# A nanobody against a DUF5615 domain protein

The target was a DUF5615 domain-containing protein from a Vulcanimicrobiota bacterium, possibly one domain of it. Its site comprised an exposed strand edge with neighbouring helices and loops.

Target sequence: MRLLIDENCAQAELLSRLRAAGHDVETVVAAIGSGARDEDVVSYAVAQRRAIVTKDAADFTELLFGRDDHAGLLLIHEGVHEPRMTAADLARAIENLSAIYPSVDAYVVSLNAFVW

Starting nanobody: QVQLVESGGGLVQAGGSLRLSCAASGLTSSYNDMGWFRQAPGKEREFVAAITWDGKTSYADSVKGRFTISRDNSKNTQYLQMNSLKPEDTAVYYCAALEASGGRKIIWEIYWGQGTQVTVSS

Predicted starting complex, target first:
């Protein structure tokens, strides 16, 4: 899967696991820079056909709501009823997702649902 | 309350066939993707097959050419036709519904059935 990992979830262990699994991984920091605006992240991801991986569900969901021109939005939810996902959990969720959906173009997905 | 009810499991000899059914109720959207997963003793639950609400299918490599997923949208029911069964196919088979919220390509929740046992004897 072609991925763009947002600054808020770009832990070294996650990047290593995703690359070892054969995913094409870029980070927002490396591609655009630290503190990139969400609109610029979206524009880059759409142009590069990369699925965005982020903890910032509200802002990215609002920016992409109703659009069908993006390559996927993969959300990480953290809260009282959503236990924190480890880097291993996130990598497994992305692998499970890719087994079900050969393409995530225009999909908005909660990665929390794909940990099994 | 969402309910998924599997049927059609059982014991079959290697090379035989089974047809699993899964009827869904309580879903709030008609735009649900559906699938089958399986879990053998001591192993992790694994993907078997999926079908989108508009009929696109995907299969695990281990079952391609032997298994066929289909659906009847008028009944909110999916089917898994399992041919050329092998002892390695022995597992509890779970149906799943991936309910979309707000539109077709938004997946927040996966609902699981209780599972049906499939046993393939050599």
């Amino acid at each position: 899967m072609r991925l763009l990992i947002d600054e808020n979830c770009a832990q070294a262990e996650l990047l290593s696991r995703l690359r070892a699994a054969g995913h094409d991984v870029e980070t927002v920091v490396a591609a655009i820079g630290s503190g990139a605006r969400d609109e610029d992240v979206v524009s880059y991801a759409v142009a590069q056909r990369r699925a965005i991986v982020t903890k910032d569900a509200a802002d990215f969901t609002e920016l992409l709501f109703g659009r069908d021109d993006h390559a996927g939005l993969l959300l990480i939810h953290e809260g009282v009823h959503e236990p924190r996902m480890t880097a291993a959990d996130l990598a497994r969720a992305i692998e499970n997702l890719s087994a079900i959906y050969p393409s995530v173009d225009a999909y908005v997905v909660s990665l929390n649902a794909f940990v099994w | 309350q969402v309910q998924l009810v599997e049927s059609g499991g059982g014991l079959v000899q290697a090379g035989g066939s089974l047809r699993l059914s899964c009827a869904a109720s309580g879903l709030t959207s008609s735009y649900n993707d559906m699938g089958w997963f399986r879990q053998a003793p001591g192993k992790e639950r694994e993907f078997v097959a999926a079908i989108t609400w508009d009929g696109k299918t995907s299969y695990a490599d281990s079952v391609k050419g032997r298994f066929t997923i289909s659906r009847d949208n008028s009944k909110n029911t999916q089917y898994l036709q399992m041919n050329s069964l092998k002892p390695e196919d022995t597992a509890v088979y779970y149906c799943a519904a991936l309910e979309a919220s707000g539109g077709r390509k938004i997946i927040w929740e996966i609902y699981w059935g209780q599972g049906t046992q499939v046993t393939v004897s050599s």

All structures and outcomes here were computed, not measured. Numbering runs sequentially along each chain, not by an antibody scheme. Mutations were always in the binder, and each trial was built on and compared with the best design so far, the reference.

## CDR2 and the CDR3 strand

Trial 1 was S58V + I110L. Ser58 in CDR2 had hydrogen-bonded to the backbone of target Ile100, while Ile110 in CDR3 had packed against target Ala113, Phe114 and Trp116. The variant was a far poorer predicted binder, with no reliable pose. Valine's lack of a hydroxyl or leucine's different shape could have been responsible.

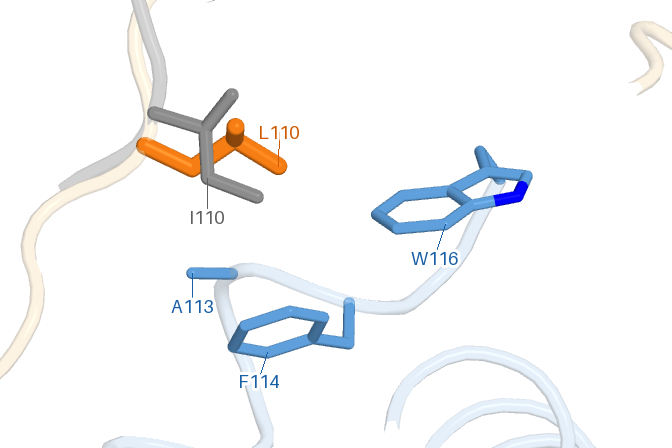
I110L beside target Ala113, Phe114 and Trp116, with the old side chain gray, the new orange and the target blue. Dashes in these pictures mark polar contacts in a single prediction; a bond that most other predictions lack is treated as absent in the text.

Trial 2, S58N + W108L, changed the same serine and a tryptophan lying against target Leu75, His77 and Ser110. This far better predicted binder became the reference. Asn58 hydrogen-bonded to the backbone of both target Ala99 and Ile100, and binder Asp33 gained a bond to target Tyr107. Leu108 only grazed the surface, so the amide's longer reach was the likelier, though unproven, cause.

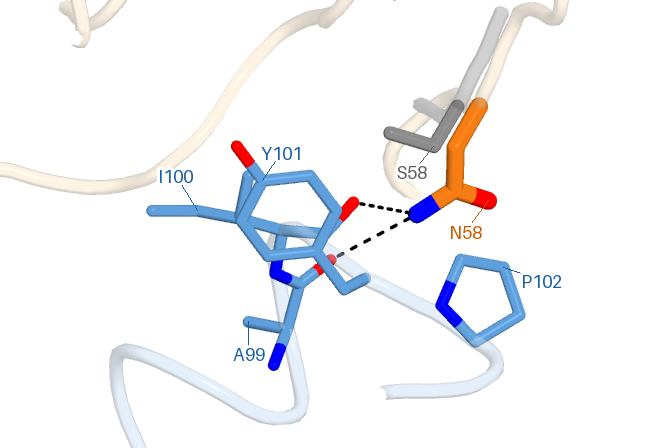
S58N with target Ala99, Ile100, Tyr101 and Pro102.

Trial 3 combined T52R + G102S + I107Y + L108F. Ile107 had packed against target Tyr107, Val109 and Phe114 and paired, backbone to backbone, with target Val108 and Ser110; the others had made only glancing contacts. The set was expected to hurt greatly. Arg52 and Phe108 reached target Tyr107, but the new tyrosine lost the strand pairing and packed only against target Ser110, perhaps being too bulky.

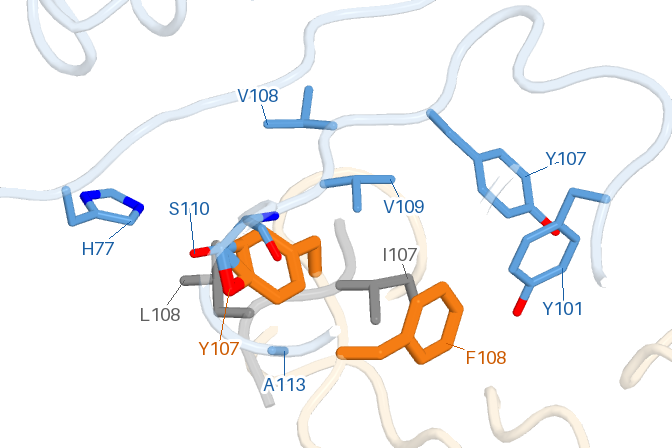
I107Y and L108F near target Tyr107, Val109 and Ser110.

In trial 4, S30R + K56R replaced residues with no steady target contact. Predicted binding was about the same, and the reference stood. Arg30 remained free and Arg56 merely brushed target Tyr107, apparently too peripheral to matter.

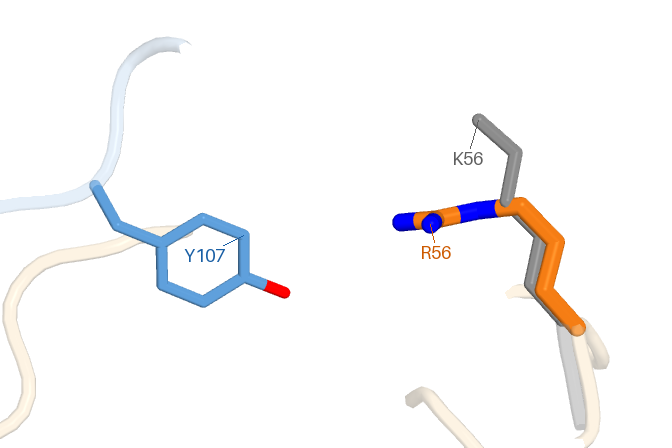
K56R near target Tyr107.

Trial 5, I107L + L108I, exchanged isomers at the strand-paired Ile107 and the loosely touching Leu108. A much poorer predicted binder resulted. Leu107 kept the pairing but traded target Phe114 for Tyr101, while Ile108 stayed marginal. Position 107 may favor a β-branched side chain, a shape well suited to strands.

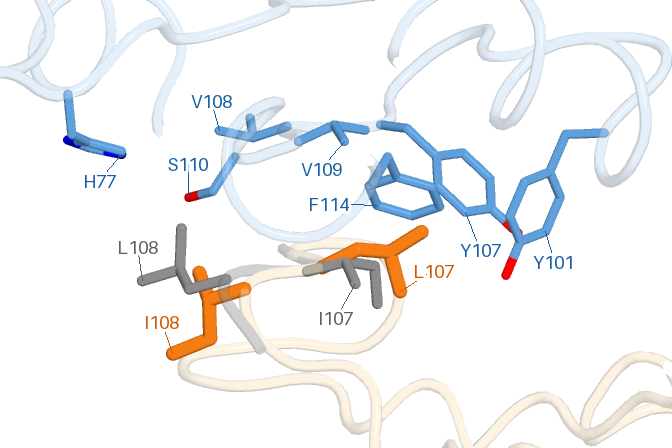
I107L and L108I near target Tyr101, Val109 and Phe114.

Trial 6 introduced W53Y + K56R + I107V + L108W. Trp53 and Lys56 had lacked steady contacts, Ile107 had packed along the target strand, and Leu108 had skimmed target Ser110 and Ala113. The combination was expected to help, and all four mutations were carried forward. Val107, also β-branched, kept isoleucine's partners, and Trp108 covered target Leu75, His77 and Val108. Restoring the large ring plausibly contributed, although it was not tested alone.

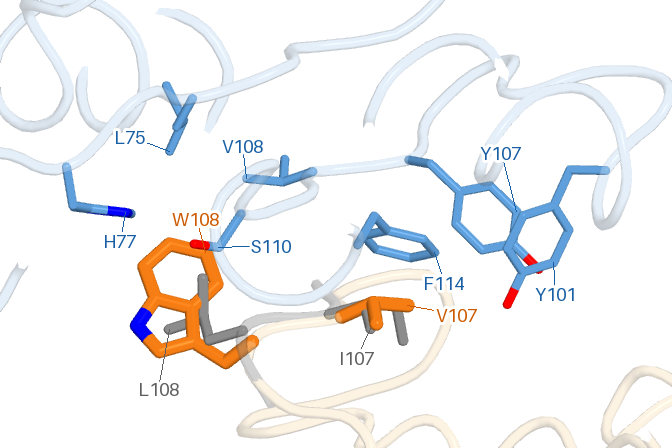
I107V and L108W with target Leu75, His77, Val108 and Phe114.

Trial 7, N58S + V107E, altered the asparagine bonded to target Ala99 and Ile100 and the valine against target Tyr107, Val109 and Phe114. The pair was expected to hurt badly, and no dependable pose emerged. Serine had been accommodated in the starting design, so a charge among hydrophobic side chains was the stronger suspect.

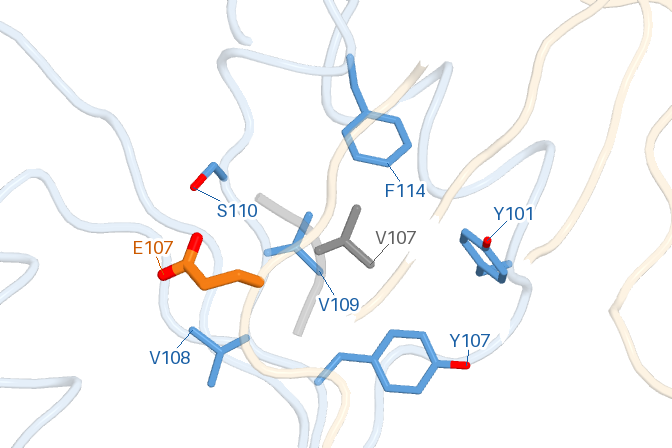
V107E among target Tyr107, Val109 and Phe114.

Trial 8 was A100G + V107I. Ala100 had no steady contact, and Val107 sat in that same hydrophobic patch. The result was a better predicted binder and the new reference. Gly100 stayed off the target and Ile107 kept valine's partners, so the contacts did not explain the gain; fuller packing or a freer loop might have.

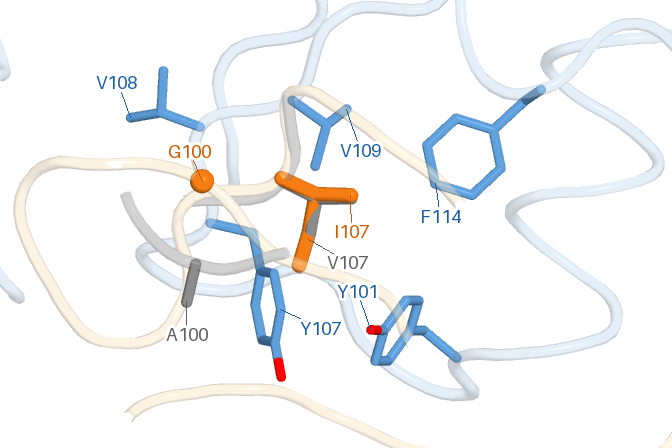
V107I and A100G with target Tyr107, Val109 and Phe114.

## The flanks of CDR3

Trial 9, L98I + K105R, changed a leucine against target Tyr101 and Phe114, and a lysine that lay along target Ala106 and Tyr107 with its backbone bonded to target Val108. Predicted binding was far poorer. Arg105 added a bond to the backbone of target Asp105, but Ile98 lost Phe114, and binder Asp33 and Trp108 also shed contacts. Branching nearer the backbone may have shortened the reach of residue 98.

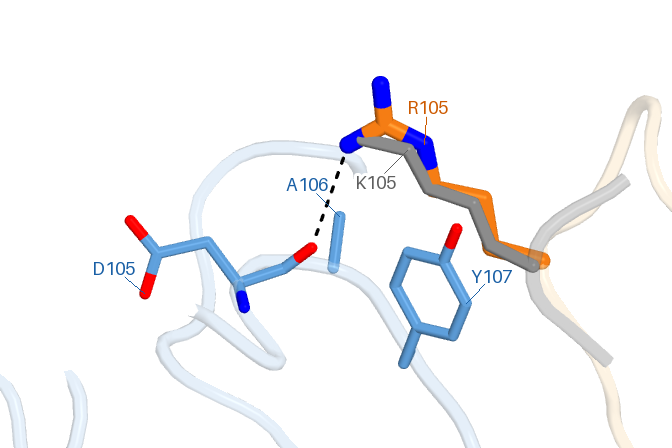
K105R beside target Asp105, Ala106 and Tyr107.

Trial 10 extended that pair to L98I + G102L + K105R + W108D. Gly102 had grazed target Phe65, and Trp108 had covered target Leu75, His77 and the strand. This too was a much poorer predicted binder. Ile98 again missed Phe114, Leu102 found no steady partner, and small, charged Asp108 left the tryptophan's surface largely bare, so lost packing was a plausible cause.

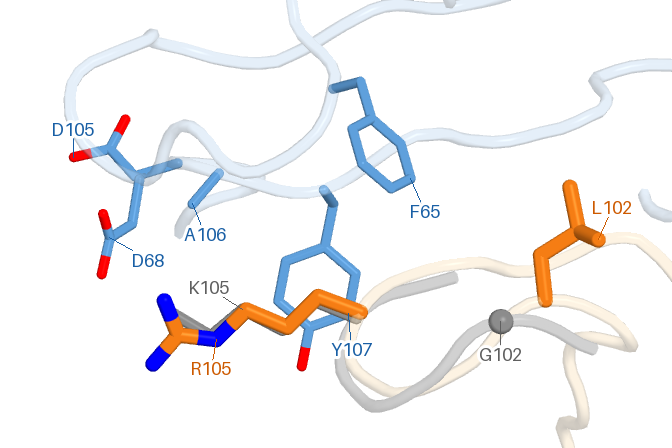
K105R and G102L near target Phe65, Ala106 and Tyr107.

Trial 11 made T52L + I106F + E109S + I110V. Only Ile110 had been well packed, against target Ala113, Phe114 and Trp116. Together these were expected to hurt considerably. Yet Val110 kept those partners, Leu52 packed against target Tyr101 and Phe106 against target Val108. The contacts offered no clear explanation.

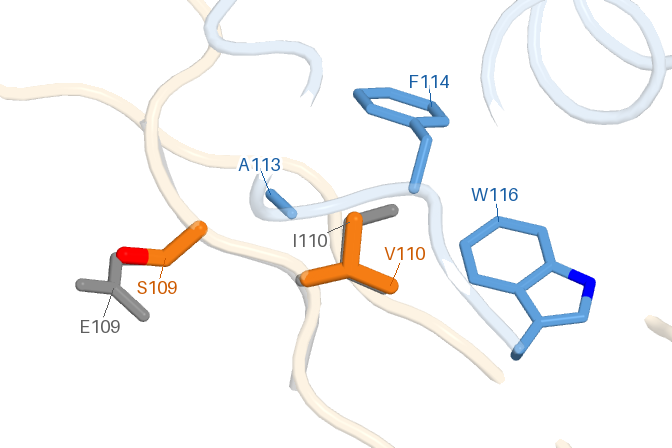
I110V and E109S with target Ala113, Phe114 and Trp116.

## CDR1 and the target tyrosines

Trial 12 was D33Y + N58H + I107P + I110T. Asp33 in CDR1 had hydrogen-bonded to target Tyr101 and Tyr107, Asn58 to the target backbone, and both isoleucines had packed against target Phe114. The variant was a far poorer predicted binder and could not be placed reliably. Proline lacks the backbone NH used in strand pairing, one of several possible causes.

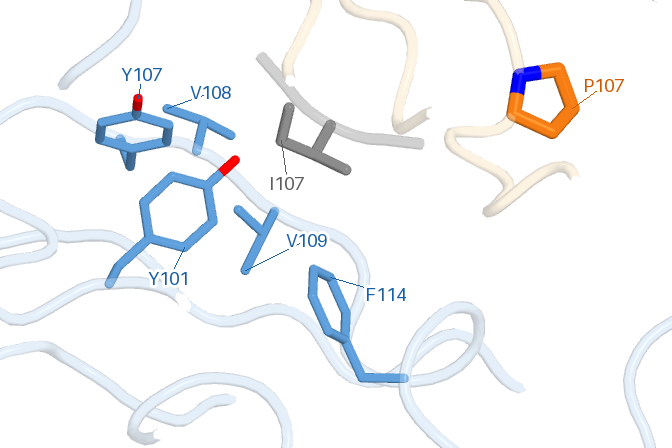
I107P, overlaid on the reference pose, near target Val108, Val109 and Phe114.

Trial 13, D33N + T52G + I107L + W108F, changed the same aspartate, a threonine brushing both target tyrosines, and the isoleucine and tryptophan along the target strand. Much poorer predicted binding followed, with the pose uncertain. Losing aspartate's charge, the β-branch or some ring area could each have contributed.

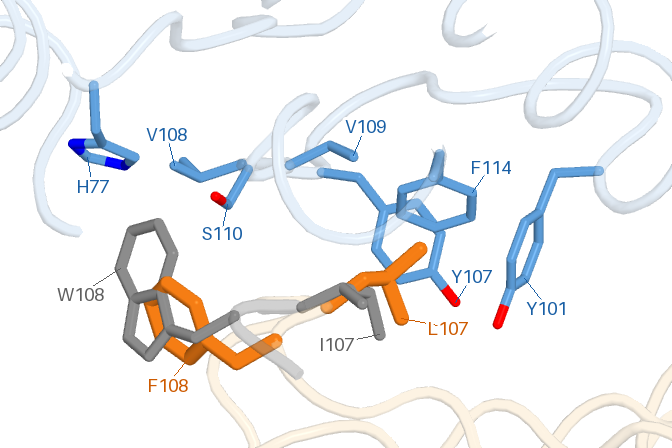
I107L and W108F with target His77, Val109 and Phe114.

In trial 14, D33Q + N58D + L98D + I107L replaced the hydrogen-bonding Asp33 and Asn58 and two residues packed against target Phe114. The mutations were expected to hurt severely, and no trustworthy pose was found. Asp58 could not readily donate to backbone carbonyls, and Asp98 would bring charge to an aromatic surface, though neither was isolated.

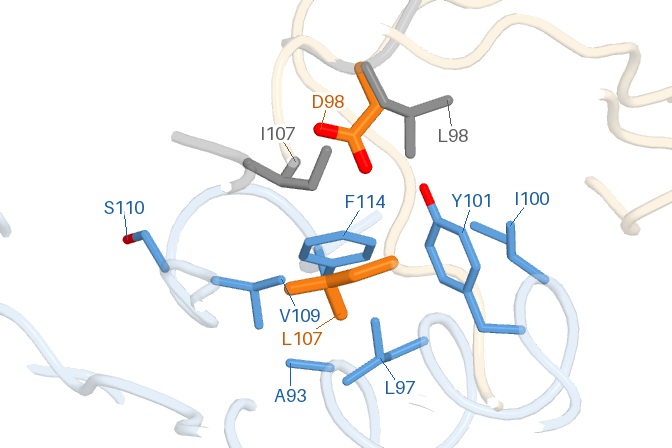
I107L and L98D, overlaid on the reference pose, near target Tyr101, Val109 and Phe114.

Trial 15 paired K105R + I106E. Lys105 had lain along target Ala106 and Tyr107, while Ile106 had just touched target Val108. This was neither a better nor a poorer predicted binder, and was not kept. Arg105 again bonded to the backbone of target Asp105, and Glu106 stayed peripheral. Arginine thus seemed tolerable, pointing to L98I as the likelier problem in trial 9.

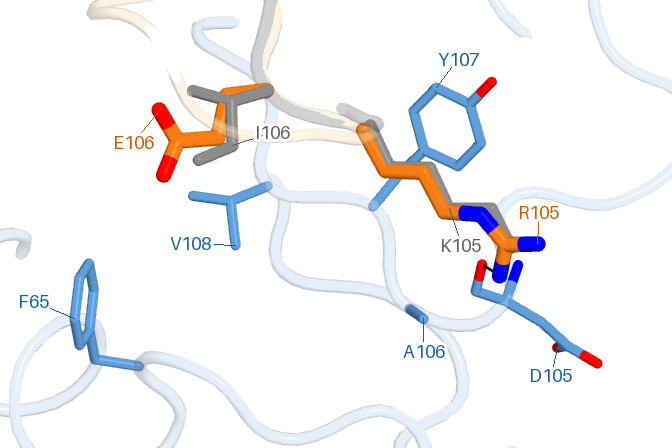
K105R and I106E with target Asp105, Ala106, Tyr107 and Val108.

Trial 16, D33E + E109D, lengthened the acid bonded to both target tyrosines and shortened one grazing target Ala113. Despite preserving charge, the variant was a far poorer predicted binder. Glu33 kept both bonds, but binder Ile107 and Trp108 lost packing against target Val109. Either mutation might have shifted CDR3.

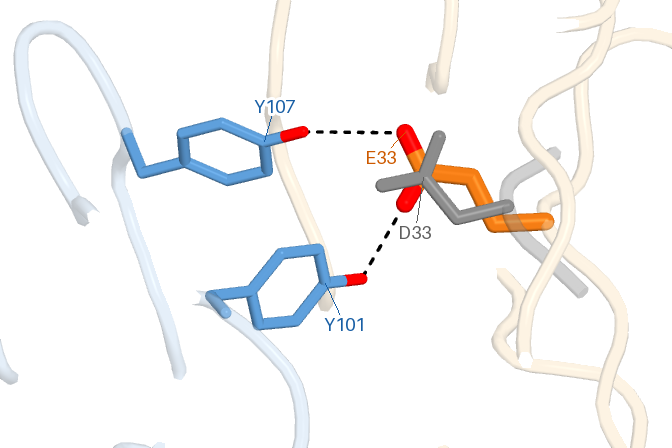
D33E with target Tyr101 and Tyr107.

Trial 17 was D33W + K105I, replacing the tyrosine-bonded aspartate and the lysine along target Ala106 and Tyr107. It was expected to hurt greatly and gave no credible pose. Tryptophan probably could not reproduce the compact carboxylate's bonds, although isoleucine may have shared the blame.

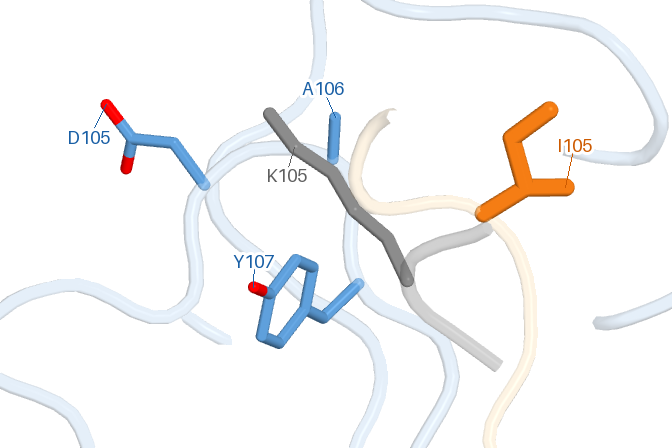
K105I near target Asp105, Ala106 and Tyr107.

## The whole interface

The best design came from trial 8. Carrying W53Y + K56R + S58N + A100G relative to the start, it was a far better predicted binder, with a confidently modelled interface.

Final nanobody: QVQLVESGGGLVQAGGSLRLSCAASGLTSSYNDMGWFRQAPGKEREFVAAITYDGRTNYADSVKGRFTISRDNSKNTQYLQMNSLKPEDTAVYYCAALEGSGGRKIIWEIYWGQGTQVTVSS

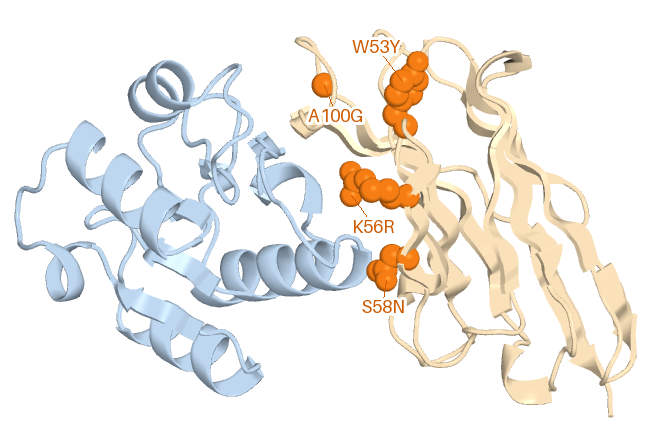
The final complex, with the target pale blue, the binder pale orange and side chains differing from the start as orange spheres.

The predictions favored a CDR3 strand paired with target Val108 and Ser110. On the binder, that meant isoleucine or valine at 107, tryptophan at 108 to cover target Leu75 and His77, and lysine or arginine at 105. Binder Leu98 and Ile110 packed against target Phe114, while the untested framework residues Phe37, Phe47 and Trp112 covered target Ala99, Ile100 and Trp116 between them. The preferred polar anchors were Asn58, bonding to the target backbone, and Asp33, bonding to both tyrosines.

Because mutations always came in groups, individual preferences remained inferences. The predictions argued against replacing Asp33, putting charge at 98, 107 or 108, placing proline or a bulky ring at 107, or assuming that leucine and isoleucine were interchangeable.